# Side-chain swaps in a nanobody against flagellar FliJ

The target is the flagellar FliJ protein from Comamonadaceae.

Target sequence: MSGLEIAADMARDRRDAAVQVLAQARQKWLAAQVQLDQLESYAQECTARWATRSLSCTPELMRHHYQFMERLDHAIALQTGIVRELGQGVERAAVPVREAEARLESLRQLVQARERELQLQADRRAQKQTDEQAALQHRRHGERSEEWR

Starting nanobody, numbered sequentially along the chain: EVQLVESGGGVVQPGRSLRLSCAASGFTFRYYAMHWVRQAPGKGLEWIGNIFLVGIIDYNPSLKSLVTISRDDSTNTLYLQMNSLRAEDTAIYYCARKRGPVPGDYGDTSNLEYWGKGTLVTVSS

Modelled complex:
Amino acid sequence: MSGLEIAADMARDRRDAAVQVLAQARQKWLAAQVQLDQLESYAQECTARWATRSLSCTPELMRHHYQFMERLDHAIALQTGIVRELGQGVERAAVPVREAEARLESLRQLVQARERELQLQADRRAQKQTDEQAALQHRRHGERSEEWR
Amino acid sequence: EVQLVESGGGVVQPGRSLRLSCAASGFTFRYYAMHWVRQAPGKGLEWIGNIFLVGIIDYNPSLKSLVTISRDDSTNTLYLQMNSLRAEDTAIYYCARKRGPVPGDYGDTSNLEYWGKGTLVTVSS
Repeated sequence: MSGLEIAADMARDRRDAAVQVLAQARQKWLAAQVQLDQLESYAQECTARWATRSLSCTPELMRHHYQFMERLDHAIALQTGIVRELGQGVERAAVPVREAEARLESLRQLVQARERELQLQADRRAQKQTDEQAALQHRRHGERSEEWR
Repeated sequence: EVQLVESGGGVVQPGRSLRLSCAASGFTFRYYAMHWVRQAPGKGLEWIGNIFLVGIIDYNPSLKSLVTISRDDSTNTLYLQMNSLRAEDTAIYYCARKRGPVPGDYGDTSNLEYWGKGTLVTVSS
């Protein structure tokens, strides 16, 4: 394995590690977004049900509703910040992936260019060997003819 | 498939405390609101409370001073801590989940789709 191929293998390993970090960051971000969506959906449900029930509820139930909605709104605000922070983490994790992919692609192109050059050299060497074989066969046939003559 | 298994029930003296557990499997536990409901002998279902994401917890006001609901998302376990137990707290205790992840309407047991088979708590001398 050439030094260039070893470098390409190392670059692939670095790219794969960066991709794993990005995948983990995306998974955390997605989970947090799902939780935010669920909190917001519940707040919308609670608000909608309250609009129909507030006219006939006890003072205790009314106080409970507003205290609960305050806690829920606070949780939504907190989760919104968490989603934002994790989204920034995804953006940060994506940079090493792009850099590692560019490095790997550059090295793969160099490996391919070297392979094409080596194949061309091998083709020229094989053609030269074939021409030498034909010339040797021609010389042998001519030498035999002269002996007999 | 969704499975809920309660445990921790038994006979306990009045005034004592008891902690019930509910082991959950077959779904992504951390995304779902979980409910506790009890049924005393010869009576209907009584909603105890629920716990949702980010520590959003809601209780039946008549039971709020007696109970604490908690969850451990790393072990997929729901808990009910009961304190100062009385004879009237004798019941089968169930954990339950709605079809969707949000808790639903306050105190509503009619849309709980998945139930455990319950654990019996008997409070007697």

Every structure and binding effect described here is computed, and none has been measured.

1. Versus the starting design, the Y31Q mutant is predicted to be about as good a binder. In the nanobody's CDR1 loop, Y31 rests against the target's V34, Q35 and Q38, whereas glutamine only grazes V34 and Q38. A salt bridge between the binder's D105 and the target's R53 also drops out. With so little cost, the aromatic ring seems dispensable, but the swap offers no gain and Y31 stays.

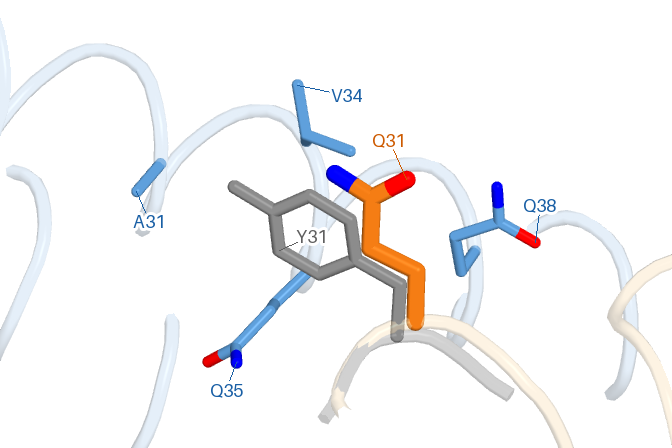
Y31Q beside the target's V34, Q35 and Q38, with the old side chain in gray, the new one in orange and target residues in blue. The close-ups each come from a single predicted structure, whose polar contacts are dashed; the description keeps to bonds found in a majority of the models.

2. The D58R mutant is also built from the starting design, and it is modelled as the weaker binder. D58, in CDR2, hydrogen-bonds to the target's H64 and lies against its F68. With arginine there, the binding arrangement is too uncertain to read contacts from. A long, positive side chain may be a poor substitute for a short acid so near the target's positive R71. D58 is kept.

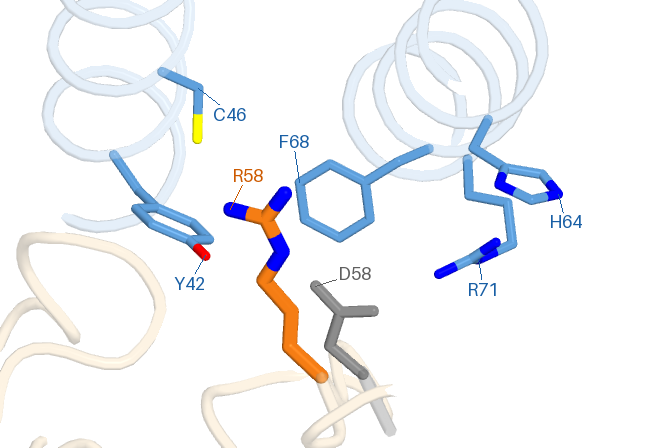
D58R with the target's Y42, H64, F68 and R71.

3. Let's talk about Y31D. It leaves predicted binding about where it was. Aspartate gives up the tyrosine's packing along the target's V34, Q35 and Q38 and hydrogen-bonds to Q35 instead, while the binder's I56 picks up contact with the target's R71. A glutamine amide is a natural partner for a carboxylate, so the new bond may offset the lost surface. The starting design remains the best so far.

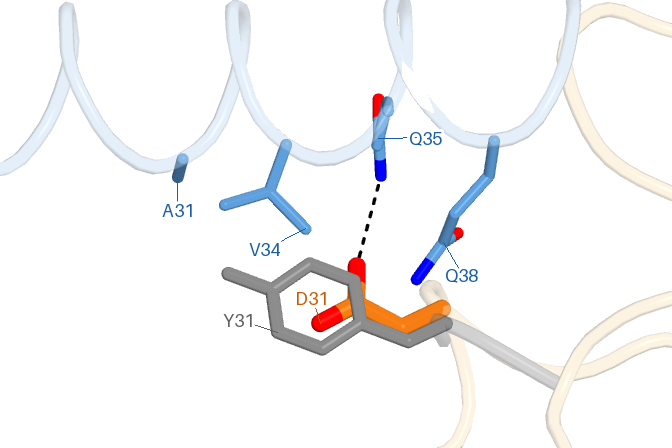
Y31D with the target's A31, V34, Q35 and Q38.

4. The computed affinity of the I57T mutant, set against the starting design, comes out far ahead. This CDR2 residue hydrogen-bonds to the target's R71 through its backbone both before and after the swap. The gains lie elsewhere: the binder's R30 makes a backbone hydrogen bond to the target's Q35, and the binder's I56 settles against the target's R71. Threonine keeps isoleucine's branched shape while being smaller and more polar, which might help the loop sit well, though its own contact does not explain so large a gain. I57T is carried forward.

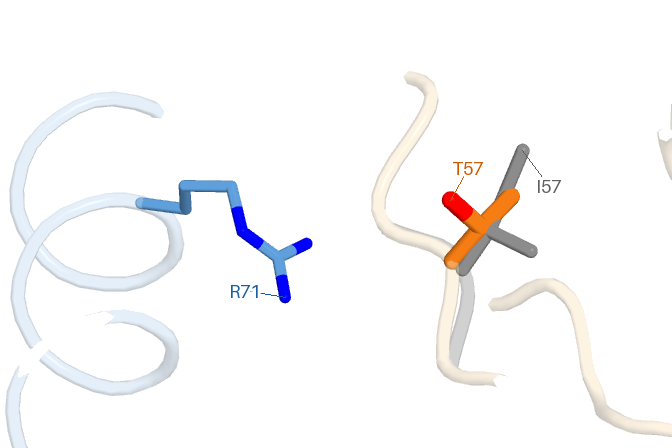
I57T with the target's R71.

5. Predicted binding strength for the D105S mutant is much lower than for the best design so far. D105, in CDR3, leans on the target's R49 and forms a salt bridge with its R53. Serine can hydrogen-bond to R49 but has no charge to offer either arginine. The contacts gained with I57T also vanish, and the binder's V54 shifts from the target's A75 to its L39. The R53 bridge was lost harmlessly in Y31Q, so the damage here may come from removing the charge altogether, along with these wider shifts. D105 stays.

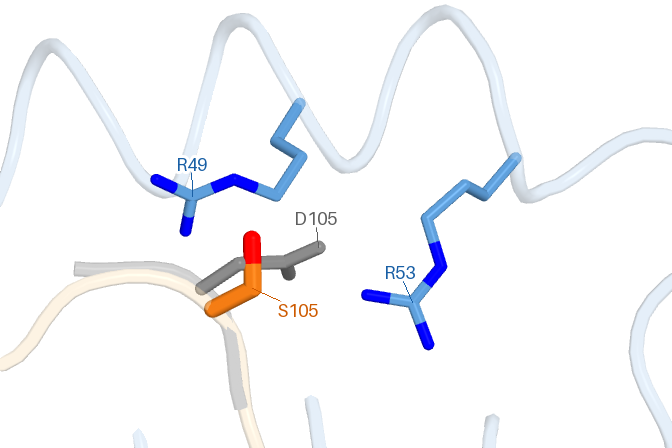
D105S with the target's R49 and R53.

6. Relative to the best design so far, I56D is expected to make the nanobody a far poorer binder. I56, in CDR2, nestles among the target's F68, R71, L72 and A75, a largely hydrophobic stretch of helix. The mutant cannot be placed on the target with confidence. The likely trouble is that aspartate would have to shed its water to sit against that greasy surface, a cost that nearby R71 apparently cannot repay. The swap is dropped.

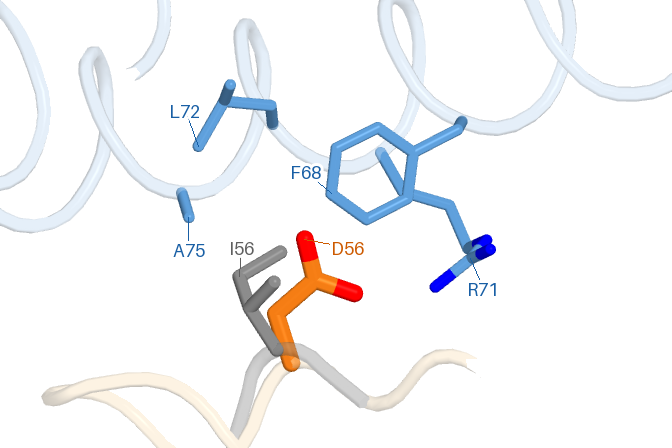
I56D laid onto the earlier design's pose, with the target's F68, R71, L72 and A75.

7. Versus the best design so far, the G104I mutant is predicted to be much the weaker binder. G104, in CDR3, uses its backbone to hydrogen-bond to the target's Y42. Isoleucine yields no dependable model of the complex. Having no side chain, glycine can approach a helix closely and adopt backbone angles that a branched residue resists, and either property could matter here. G104 is retained.

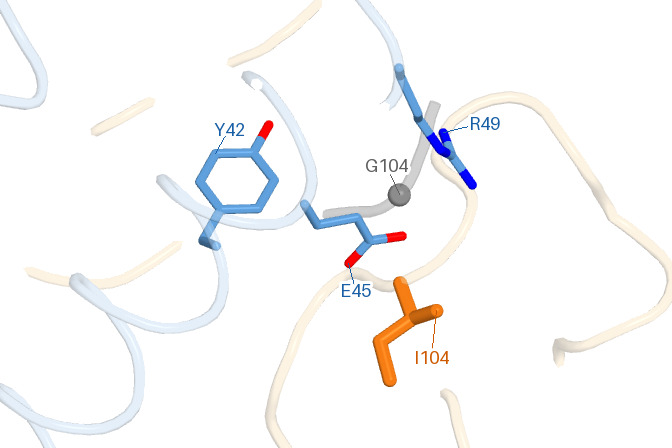
G104I with the target's Y42, E45 and R49.

8. Built from the same best design so far, the G104L mutant is computed to bind far more weakly. Where glycine makes its backbone bond to the target's Y42, leucine leaves the fit unresolved. Leucine branches one carbon farther from the backbone than isoleucine and constrains it less, so the position of the branch is probably not the whole problem. The design keeps its glycine.

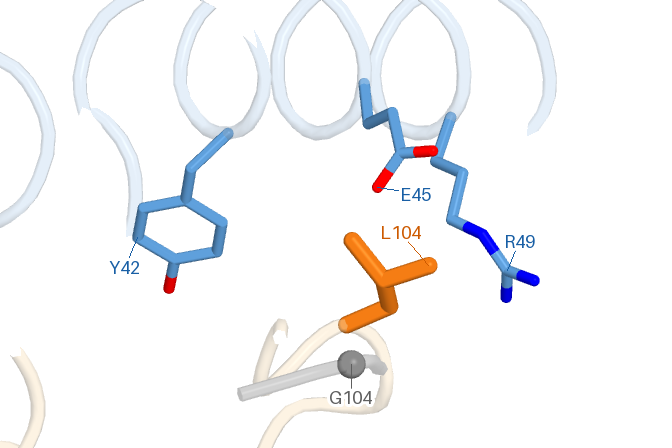
G104L with the target's Y42, E45 and R49.

9. Now consider G104Y. It badly hurts predicted binding. An aromatic ring could in principle stack with the target's Y42 or R49, but no trustworthy arrangement emerges to replace the one in which glycine bonds to Y42. Taken with isoleucine and leucine, this suggests that the loop either lacks room for a large side chain or needs glycine's flexibility. G104 stays again.

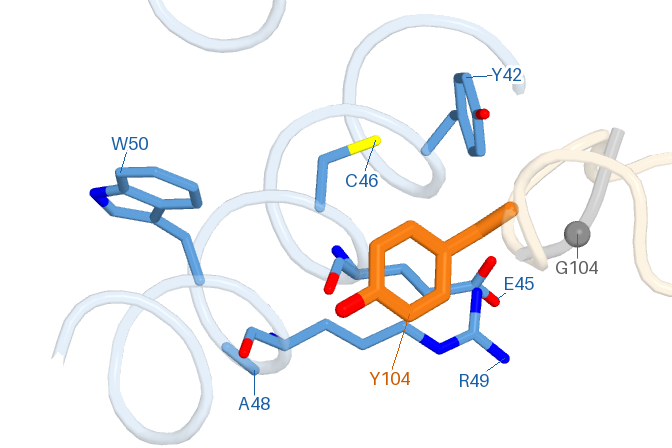
G104Y laid onto the earlier design's pose, with target residues including Y42, E45, R49 and W50.

10. Set against the best design so far, the modelled affinity of the I56V mutant comes out ahead. Valine, one carbon smaller, holds on to the target's F68 and L72 and lets go of its R71 and A75. Meanwhile, the binder's V54 gains contact with the target's L39 and Q79. Unlike aspartate, valine preserves the hydrophobic match, and its smaller size may let the neighboring part of CDR2 settle closer. I56V joins I57T in the design.

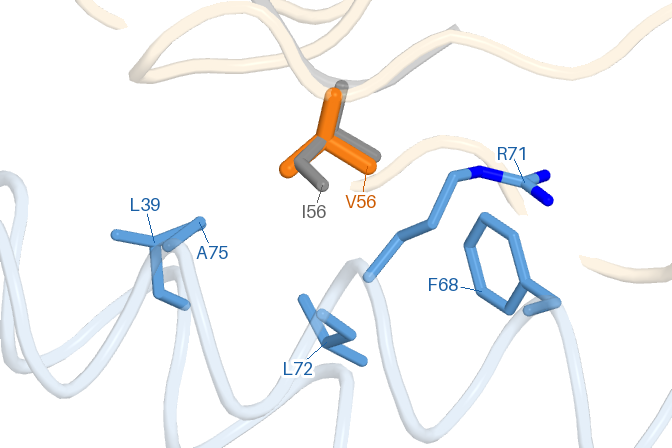
I56V with the target's L39, F68, R71, L72 and A75.

11. Binding strength for the L53K mutant is predicted to fall far below that of the best design so far. L53, in CDR2, presses against the target's Q35 and L39, and the lysine version has no clearly defined way of binding. Leucine against leucine is a good hydrophobic pairing, and a charged amine is probably hard to accommodate in its place. L53 is kept.

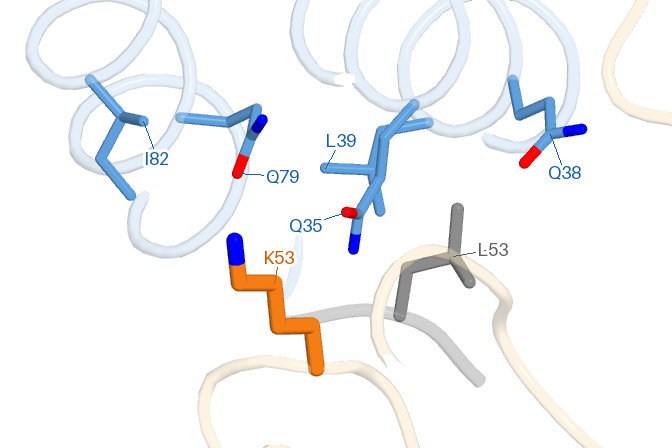
L53K with target residues including Q35, Q38 and L39.

12. Relative to the best design so far, T57E makes the nanobody a much poorer binder in the prediction. The backbone hydrogen bond to the target's R71 survives, but the binder's V54 loses its hold on the target's L39, A75 and Q79. Glutamate forms no salt bridge with R71 to compensate. Since isoleucine, threonine and glutamate all make the same backbone bond, this side chain seems to act indirectly, perhaps through how CDR2 sits. T57 stays.

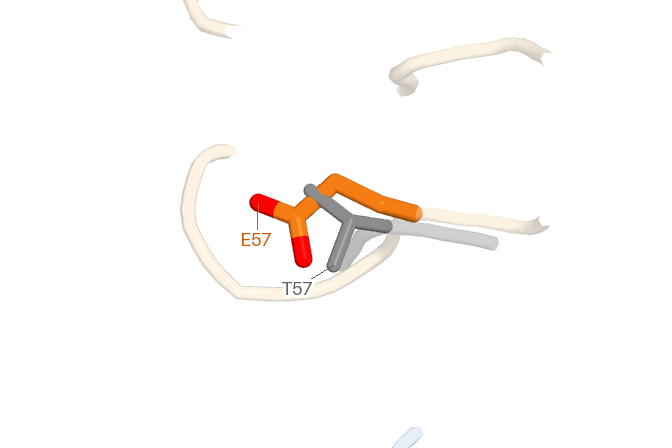
T57E, with no target residue close enough to be drawn.

13. Versus the best design so far, the Y106W mutant is expected to bind about equally well. Y106, in CDR3, lies against the target's H64, and tryptophan does the same. Either flat ring appears to serve the histidine, and the larger one finds no additional partner. Y106 remains in place.

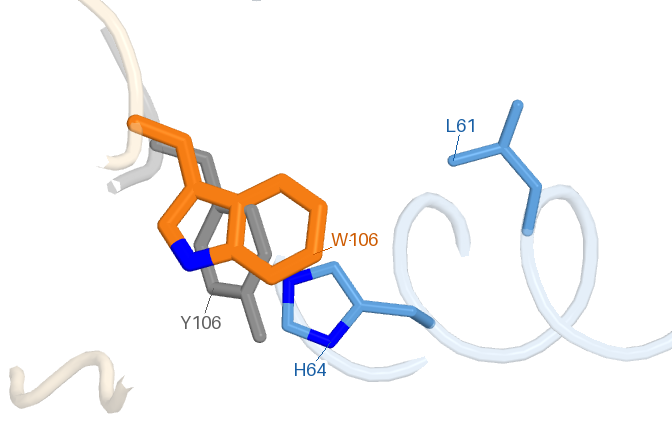
Y106W with the target's L61 and H64.

14. The Y31R mutant, made from the best design so far, is computed to be the weaker binder. At this stage the binder's Y31 covers the target's A31, V34 and Q35. Arginine keeps only the V34 contact and adds a backbone hydrogen bond to the target's Q38. Glutamine and aspartate gave up packing without penalty in the starting design, so arginine's length or positive charge may be to blame, although the contacts do not settle it. Y31 is retained.

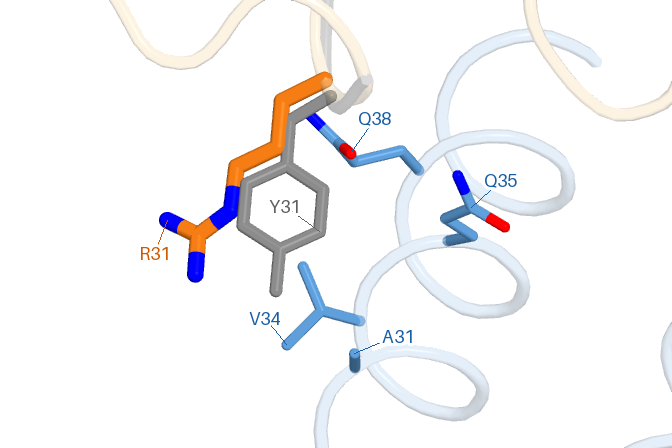
Y31R with the target's A31, V34, Q35 and Q38.

15. Let's talk about R30M. It improves predicted binding. R30, in CDR1, meets the target only through a backbone hydrogen bond to Q35. Methionine preserves that bond and also lays its side chain against the target's A31 and Q35. A flexible, nonpolar chain plausibly suits the alanine's methyl group and the glutamine's carbon stem better than a charged arginine does. R30M is carried forward.

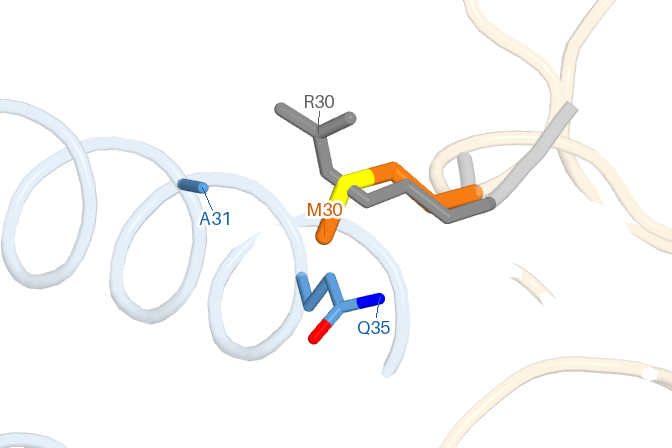
R30M with the target's A31 and Q35.

The best design overall combines R30M, I56V and I57T. It is predicted to bind far better than the starting nanobody, and its interface is modelled with confidence.

Final sequence: EVQLVESGGGVVQPGRSLRLSCAASGFTFMYYAMHWVRQAPGKGLEWIGNIFLVGVTDYNPSLKSLVTISRDDSTNTLYLQMNSLRAEDTAIYYCARKRGPVPGDYGDTSNLEYWGKGTLVTVSS

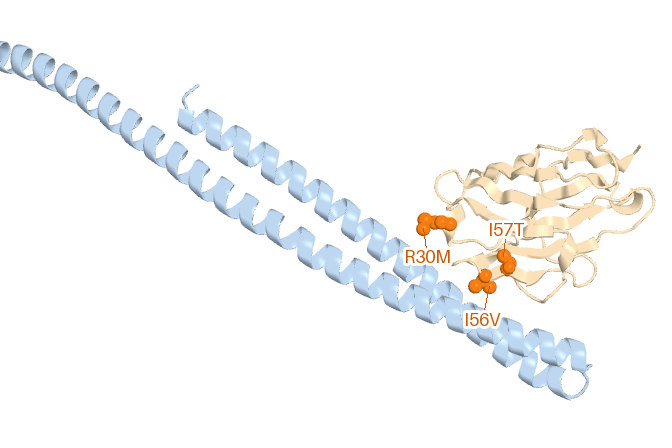
The whole final complex, with the target in pale blue, the binder in pale orange and the side chains changed by R30M, I56V and I57T as orange spheres.

So what does this target want? The predictions favor a binder that covers its helices with nonpolar side chains and offers acids to its arginines. CDR2 carries much of the interface: F52, L53 and V54 gather around the target's L39, and V56 rests on the target's F68 and L72, where valine is preferred to isoleucine. Threonine is the best residue tried at binder position 57, while the binder's D58 hydrogen-bonds to the target's H64 and, in the final design, forms a salt bridge with its R71.

In CDR3, the modelled interface puts P101 against the target's Q38, and V102, P103 and the backbone of G104 against its Y42. The predictions favor an acid at binder position 105, facing the target's R49 and R53, and accept either tyrosine or tryptophan at binder position 106. In CDR1 they favor methionine at 30 and tolerate tyrosine, glutamine or aspartate at 31. The binder swaps they argue against are a charge at the hydrophobic positions 53 and 56, bulk at 104, loss of the acid at 58 or 105, glutamate at 57 and arginine at 31.